# Nanobody variants against a Marinobacter Rho-binding antiterminator

The target is a Rho-binding antiterminator from Marinobacter, possibly one domain of it, and the binder is a 124-residue nanobody. All structures and changes in binding described here are computed, and none has been confirmed by measurement.

Target sequence: MTSGNASNAYQPVRCEIHRMLREYLTSARLAEIVYRDDAGQIQTTHDIIRDLFSRAGQEFVFLGRGHMVRLDHVLTLDGTAVASTN

Starting nanobody: QVQLQESGGGLVQAGGSLRLSCTTSGFFSRNGIISWFRQAPGEEREFVGAINWDDGSTDYADSVKGRFTISRDNAKNTFYLQMNSLKTEDTAVYYCAKSLFLGDGRDPDADHYWGQGTQVTVSS

This is the structural model for those sequences.
Amino acid sequence: MTSGNASNAYQPVRCEIHRMLREYLTSARLAEIVYRDDAGQIQTTHDIIRDLFSRAGQEFVFLGRGHMVRLDHVLTLDGTAVASTN
Amino acid sequence: QVQLQESGGGLVQAGGSLRLSCTTSGFFSRNGIISWFRQAPGEEREFVGAINWDDGSTDYADSVKGRFTISRDNAKNTFYLQMNSLKTEDTAVYYCAKSLFLGDGRDPDADHYWGQGTQVTVSS
């Protein structure tokens, strides 16, 4: 599995993104988070990451305001891309 | 905000017993793997054992099987490491950790959320 191959399989975010998310979880710092909500709309919020977890084989962030967002629906965190791109 | 807090470390004679606690707070998920690791001076962190938060199944390093037991008390949001038949080589700082996402609970280099650690010293 490599970048640029013909594979279209979605992959979890890279380990450096996981480390970045852990740092936000640990510091509880306020971040600008751009994400796609359940209705498909792009939201920009300033919030903390309250928890990071897996459910049914998918990875999620839980935000301080109570939003649970699947990682592939998190577009950016403080301007850094989170979801994988093709 | 999430927290893991270890307690119960101390000085104990070889052959003795000690129970460590890992109190969790702030986690929404209440799932995943809670692991115990230990680190002796000058050495890398070593897996001790783990418990699945969901179903309570456990896994242990060969060096501690039969001597250490992990359990949980969900009403207190606390996980325990019962250490029996302690040996001087069990001397270390013991860490409680929670796997983030689908991380490998046995791998000290996986992306864990870490507690601060508690010292266990086993005297001869």

The site on the target has a helical side, from His18 to Ser27, and a side of strands and a loop, from Arg50 to Phe62. Hydrophobic residues such as Leu21, Leu25, Leu52 and Leu71 share it with the charged Arg22, Asp51, Arg55 and Glu59. All substitutions are in the binder.

## Trial 1: L100I and F101S

In the binder's CDR3, Leu100 rests against target Arg22 and Leu52. Binder Phe101 sits among target His18, Leu21, Leu52, Phe53, Glu59 and Leu71, with a backbone hydrogen bond to Ser54. With L100I and F101S, predicted association is strongly disfavored relative to the starting design. No reliable pose emerges. Serine probably leaves a hydrophobic pocket empty, but the two effects cannot be separated.

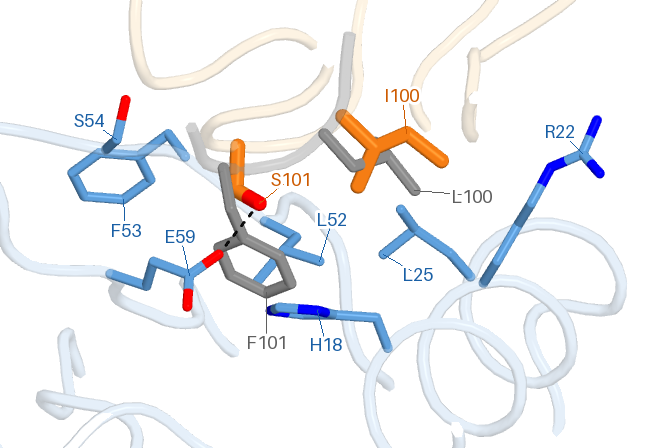
F101S and L100I near target His18, Arg22 and Leu52, with old side chains gray, new ones orange and target residues blue. Only one of the repeated predictions is pictured each time, with dashes for its possible hydrogen bonds; some don't hold up in repeat predictions, and the text doesn't count them.

## Trial 2: F28M and F101V

These substitutions replace binder Phe101 and CDR1's Phe28, which touches target Asp51, Phe53 and Phe62. Placed in the running best, they shift computed binding very unfavorably, and the binder's placement becomes uncertain. Losing either ring could be responsible.

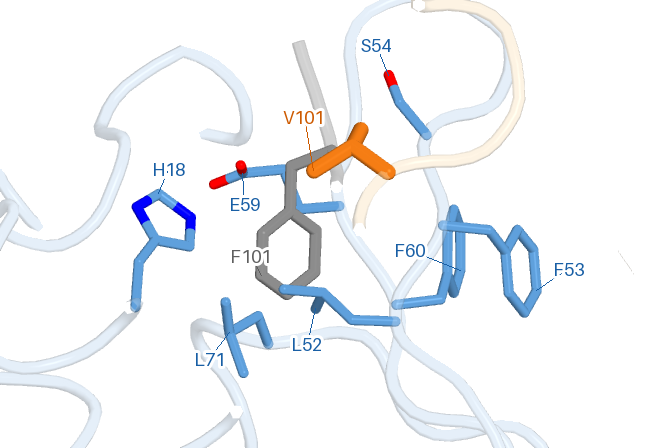
F101V beside target His18, Leu52, Phe53 and Leu71.

## Trial 3: F101W

F101W enlarges the binder ring that lies between target His18, Leu21, Leu52 and Leu71. In the prediction, it seems to hurt binding badly. There is no dependable complex to inspect, but the pocket may be too tight for an indole.

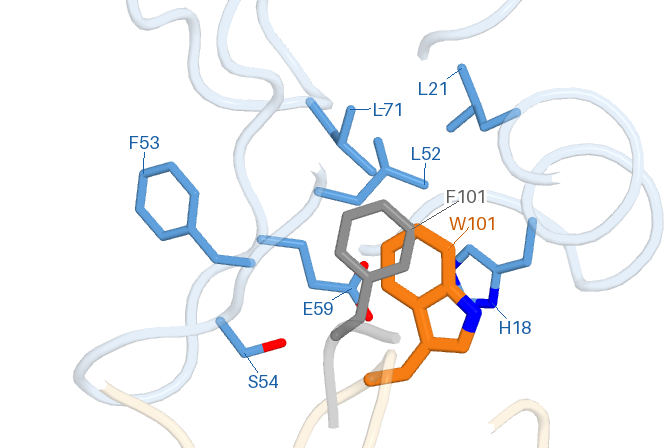
F101W among target His18, Leu21, Leu52 and Leu71.

## Trial 4: D111Y

Binder Asp111, in CDR3, forms a salt bridge with target Arg22. D111Y is expected to leave the nanobody binding far less tightly. The pose is unresolved, though a bulky, neutral phenol cannot preserve the charge pair, which is the likely cost.

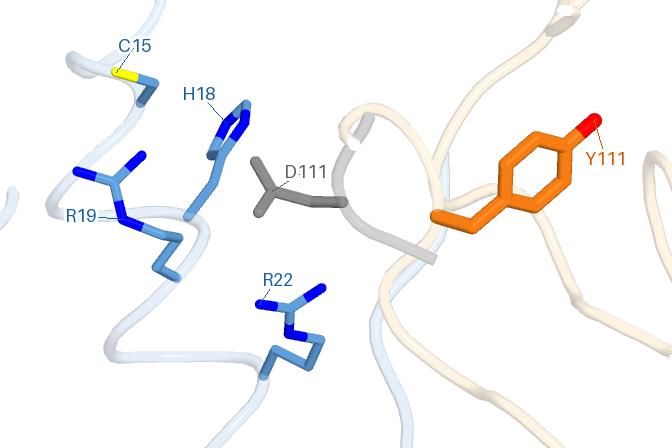
D111Y laid onto the earlier design's pose, near target His18, Arg19 and Arg22.

## Trial 5: F28T

Binder Phe28 leans on target Asp51, Phe53 and Phe62, and its backbone hydrogen-bonds to that aspartate. For the binder carrying F28T, modelled association is heavily disfavored relative to the running best. No clear binding mode remains. Threonine is presumably too small and polar to cover this aromatic patch.

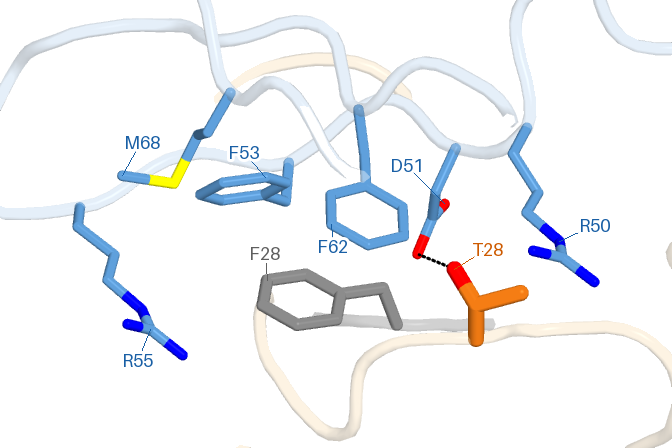
F28T near target Asp51, Phe53 and Phe62.

## Trial 6: N31D and K98F

Binder Asn31, in CDR1, hydrogen-bonds to the backbone of target Ser54, while CDR3's Lys98 grazes target Leu52. N31D and K98F together shift predicted binding sharply for the worse, leaving no trustworthy pose. Both make the binder more negative, which may be unwelcome near target Asp51, but neither is tested alone.

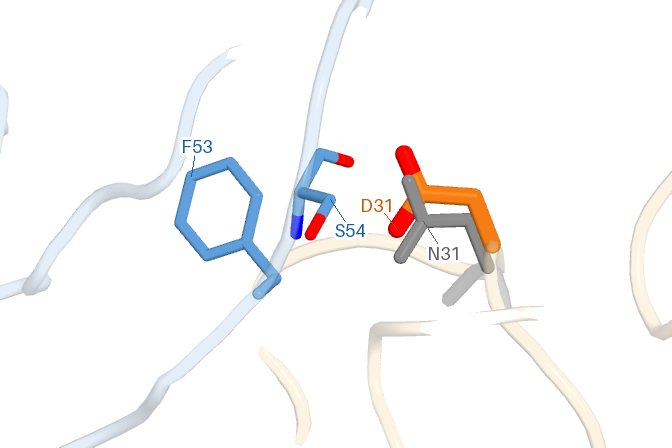
N31D superposed on the earlier design's pose, beside target Phe53 and Ser54.

## Trial 7: F27L and N31S

In CDR1, Phe27 only brushes target Asp51, and Asn31 bonds to the backbone of target Ser54. F27L with N31S seems to help predicted binding, and both are carried forward.

Binder Ser31 keeps the hydrogen bond and also meets target Arg55, while binder Leu27 stays peripheral. In CDR3, Leu100 gains a backbone-to-backbone hydrogen bond with target Phe53, Leu102 reaches target Gln58, and Asp111 settles against target Arg22. The binder's first two residues lose their contacts, and its Phe28 leaves target Phe53. The loops may be seating better, through either substitution or both.

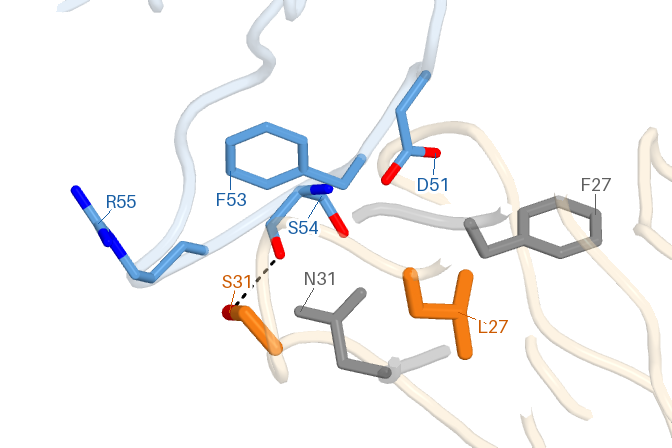
N31S and F27L with target Asp51, Phe53, Ser54 and Arg55.

## Trial 8: L102G

CDR3's Leu102 lies across target Ser54, Gly57, Gln58 and Glu59, with a backbone hydrogen bond to the last. L102G is predicted to leave the nanobody binding much less tightly. The binder cannot be placed with confidence. Glycine removes the side chain covering this loop and may also loosen CDR3.

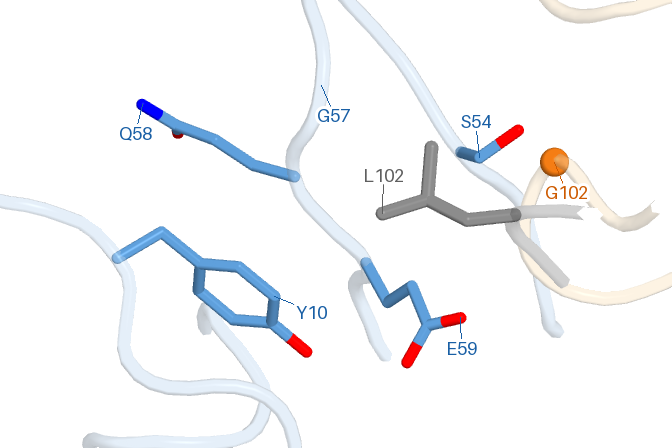
L102G laid onto the earlier design's pose, near target Ser54, Gly57, Gln58 and Glu59.

## Trial 9: S99L

Ser99, in CDR3, has no stable contact with the target. Placed in the running best, S99L shifts computed binding very favorably and is carried forward.

The new leucine only skims target Leu52 and Phe53. Elsewhere, binder Val2 returns to target Leu25, and binder Ser29 hydrogen-bonds to target Asp51. Binder Ser31 gives up its bond to target Ser54 and its packing against Arg55, and binder Leu102 leaves target Gln58. The leucine's own contacts hardly explain so large a gain; it may instead stabilize the shape of CDR3.

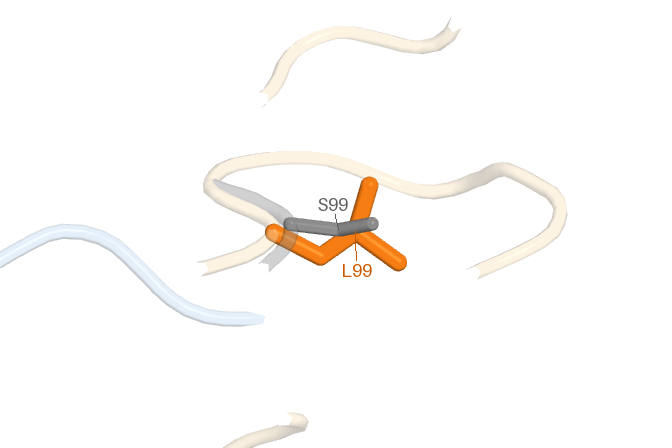
S99L, with no target residue close enough to be drawn.

## Trial 10: S31T

Binder Ser31 now touches target Phe53 and hydrogen-bonds to target Arg55. With S31T, predicted association is on par with the running best, which keeps serine. Threonine retains the ring contact without the hydrogen bond, so that bond may contribute little, or the added methyl may compensate.

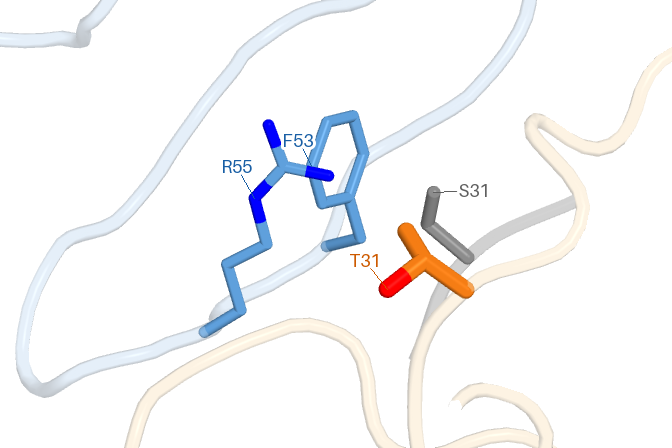
S31T beside target Phe53 and Arg55.

## Trial 11: F28Y and K98R

In the running best, binder Phe28 has only a glancing contact with target Asp51. Binder Lys98 forms a salt bridge with that aspartate and hydrogen-bonds to the backbone of target Leu52. F28Y and K98R shift modelled binding unfavorably.

Binder Tyr28 reaches target Arg50 and Phe62, and binder Asp54 gains packing against target Arg55. Binder Arg98 keeps the salt bridge but loses the bond to the backbone, and CDR1's Ser29 and Ser31 each lose a hydrogen bond. The added packing apparently fails to repay these losses, though neither substitution can be singled out.

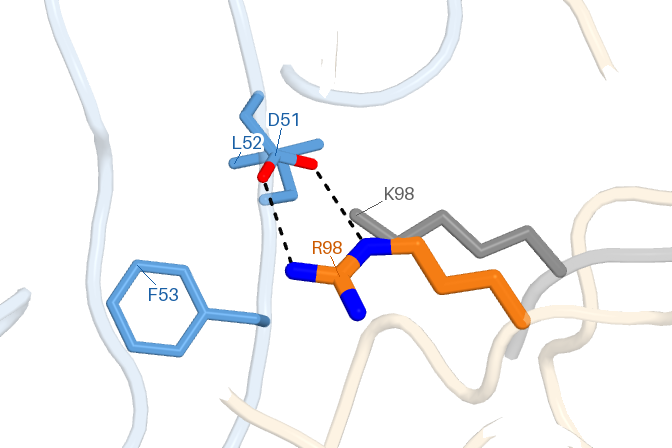
K98R near target Asp51, Leu52 and Phe53.

## Trial 12: L100Y

Binder Leu100 nestles against target Arg22, Leu25 and Leu52 and pairs its backbone with that of Phe53. By the calculation, L100Y seems to hurt binding severely. Tyrosine keeps those contacts, and a few appear elsewhere, but binder Lys98 loses both its bonds and binder Asp54 loses its salt bridge to target Arg55. The larger ring probably nudges the nanobody out of register.

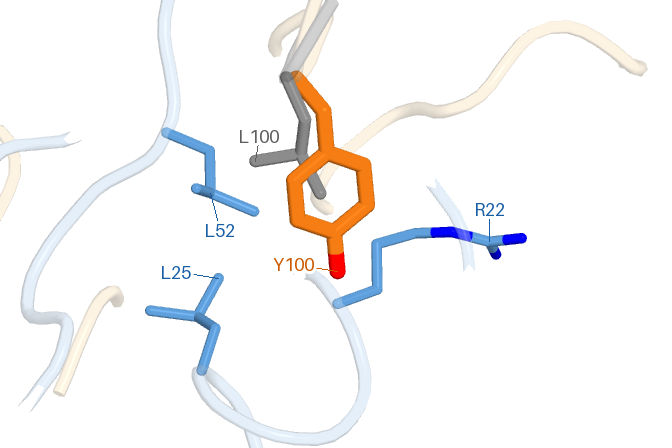
L100Y against target Arg22, Leu25 and Leu52.

## Trial 13: L100K

L100K replaces the same binder leucine, beside target Arg22, Leu25 and Leu52. The nanobody is expected to bind far less tightly, and no convincing pose is found. A positive charge likely fits poorly next to two leucines and an arginine.

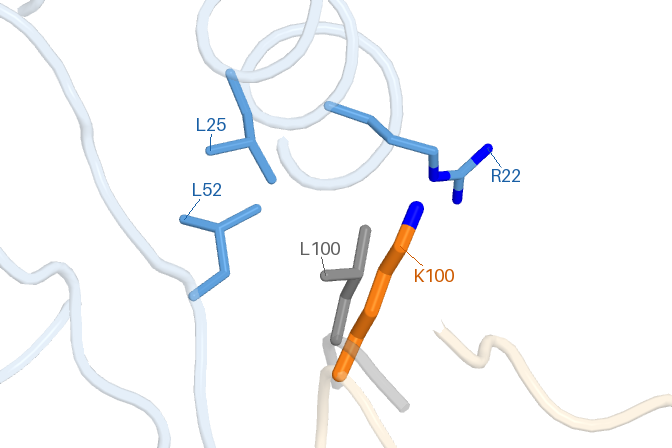
L100K near target Arg22, Leu25 and Leu52.

## Trial 14: S31V and K98W

Binder Ser31 contacts target Phe53 and Arg55, while binder Lys98 engages target Asp51 and Leu52. With S31V and K98W, computed association is strongly disfavored relative to the running best. The geometry is uncertain. Losing the hydroxyl, losing the charge or adding bulk could each contribute.

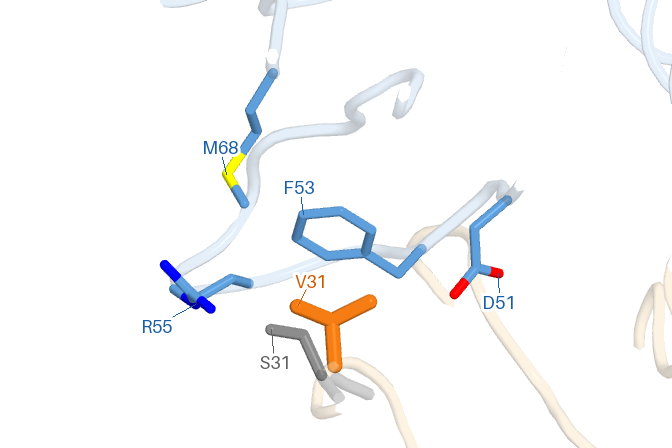
S31V superposed on the earlier design's pose, near target Asp51, Phe53 and Arg55.

## Trial 15: K98N

K98N alone replaces the binder lysine that links target Asp51 and the Leu52 backbone. It shifts predicted binding far in the unfavorable direction, with no reliable pose. Asparagine is neutral and probably too short to serve both partners.

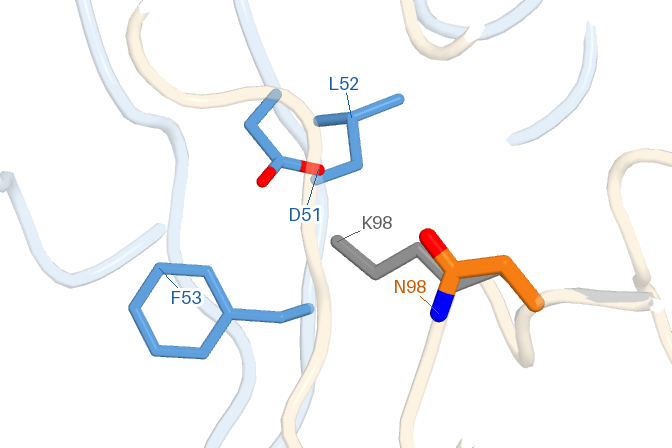
K98N laid onto the earlier design's pose, beside target Asp51, Leu52 and Phe53.

## Trial 16: F28Q and K98A

Binder Phe28 lightly touches target Asp51, the salt-bridge partner of binder Lys98. F28Q with K98A seems to hurt modelled binding greatly, and the complex is poorly defined. Loss of the lysine would fit the K98N result, although the glutamine may contribute too.

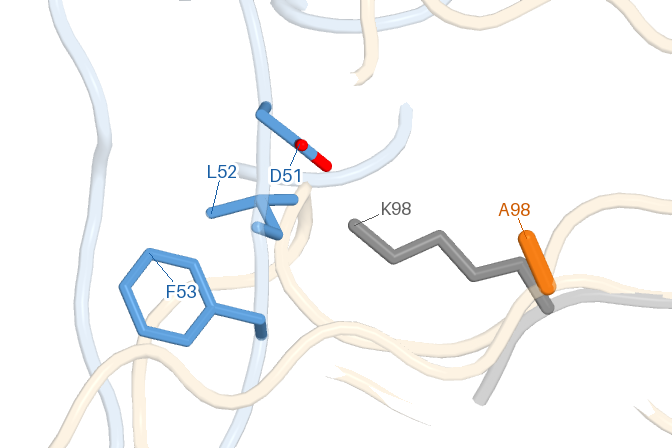
K98A superposed on the earlier design's pose, near target Asp51, Leu52 and Phe53.

## The best design and what the target favors

The best design carries F27L, N31S and S99L. It is predicted to bind far better than the start, with moderate confidence in its interface.

Final sequence: QVQLQESGGGLVQAGGSLRLSCTTSGLFSRSGIISWFRQAPGEEREFVGAINWDDGSTDYADSVKGRFTISRDNAKNTFYLQMNSLKTEDTAVYYCAKLLFLGDGRDPDADHYWGQGTQVTVSS

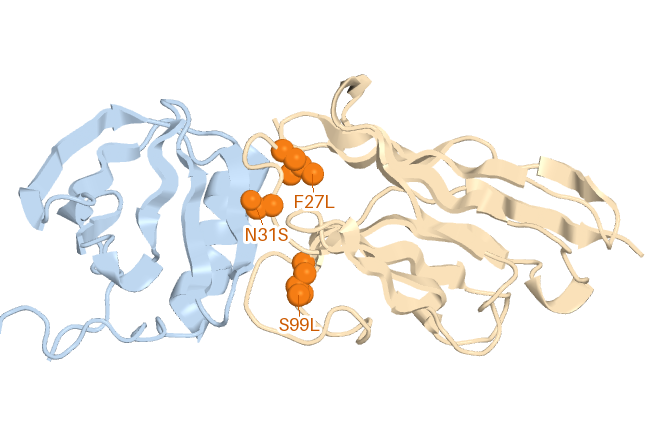
The final complex, with the target pale blue, the binder pale orange and side chains that differ from the start as orange spheres.

The predictions favor a closely fitted hydrophobic CDR3. Binder Leu100 covers target Leu25 and Leu52, binder Phe101 fills the pocket by target His18, Leu21 and Leu71, and binder Leu102 lies over the target's Gly57 loop. Leucine is preferred to serine at binder position 99, perhaps as internal support.

Around this core, the favored design pairs charges: binder Lys98 with target Asp51, binder Asp111 with target Arg22, and binder Asp54, never varied, with target Arg55. In CDR1, Ser29 hydrogen-bonds to target Asp51, and position 31 accepts either serine or threonine.

The predictions argue against tyrosine or lysine at binder position 100, tryptophan at 101, glycine at 102 and neutral replacements at 98 or 111. Every variant that replaces binder Phe28 or shrinks binder Phe101 also fares worse, mostly alongside another substitution, so keeping both phenylalanines is the better-supported choice.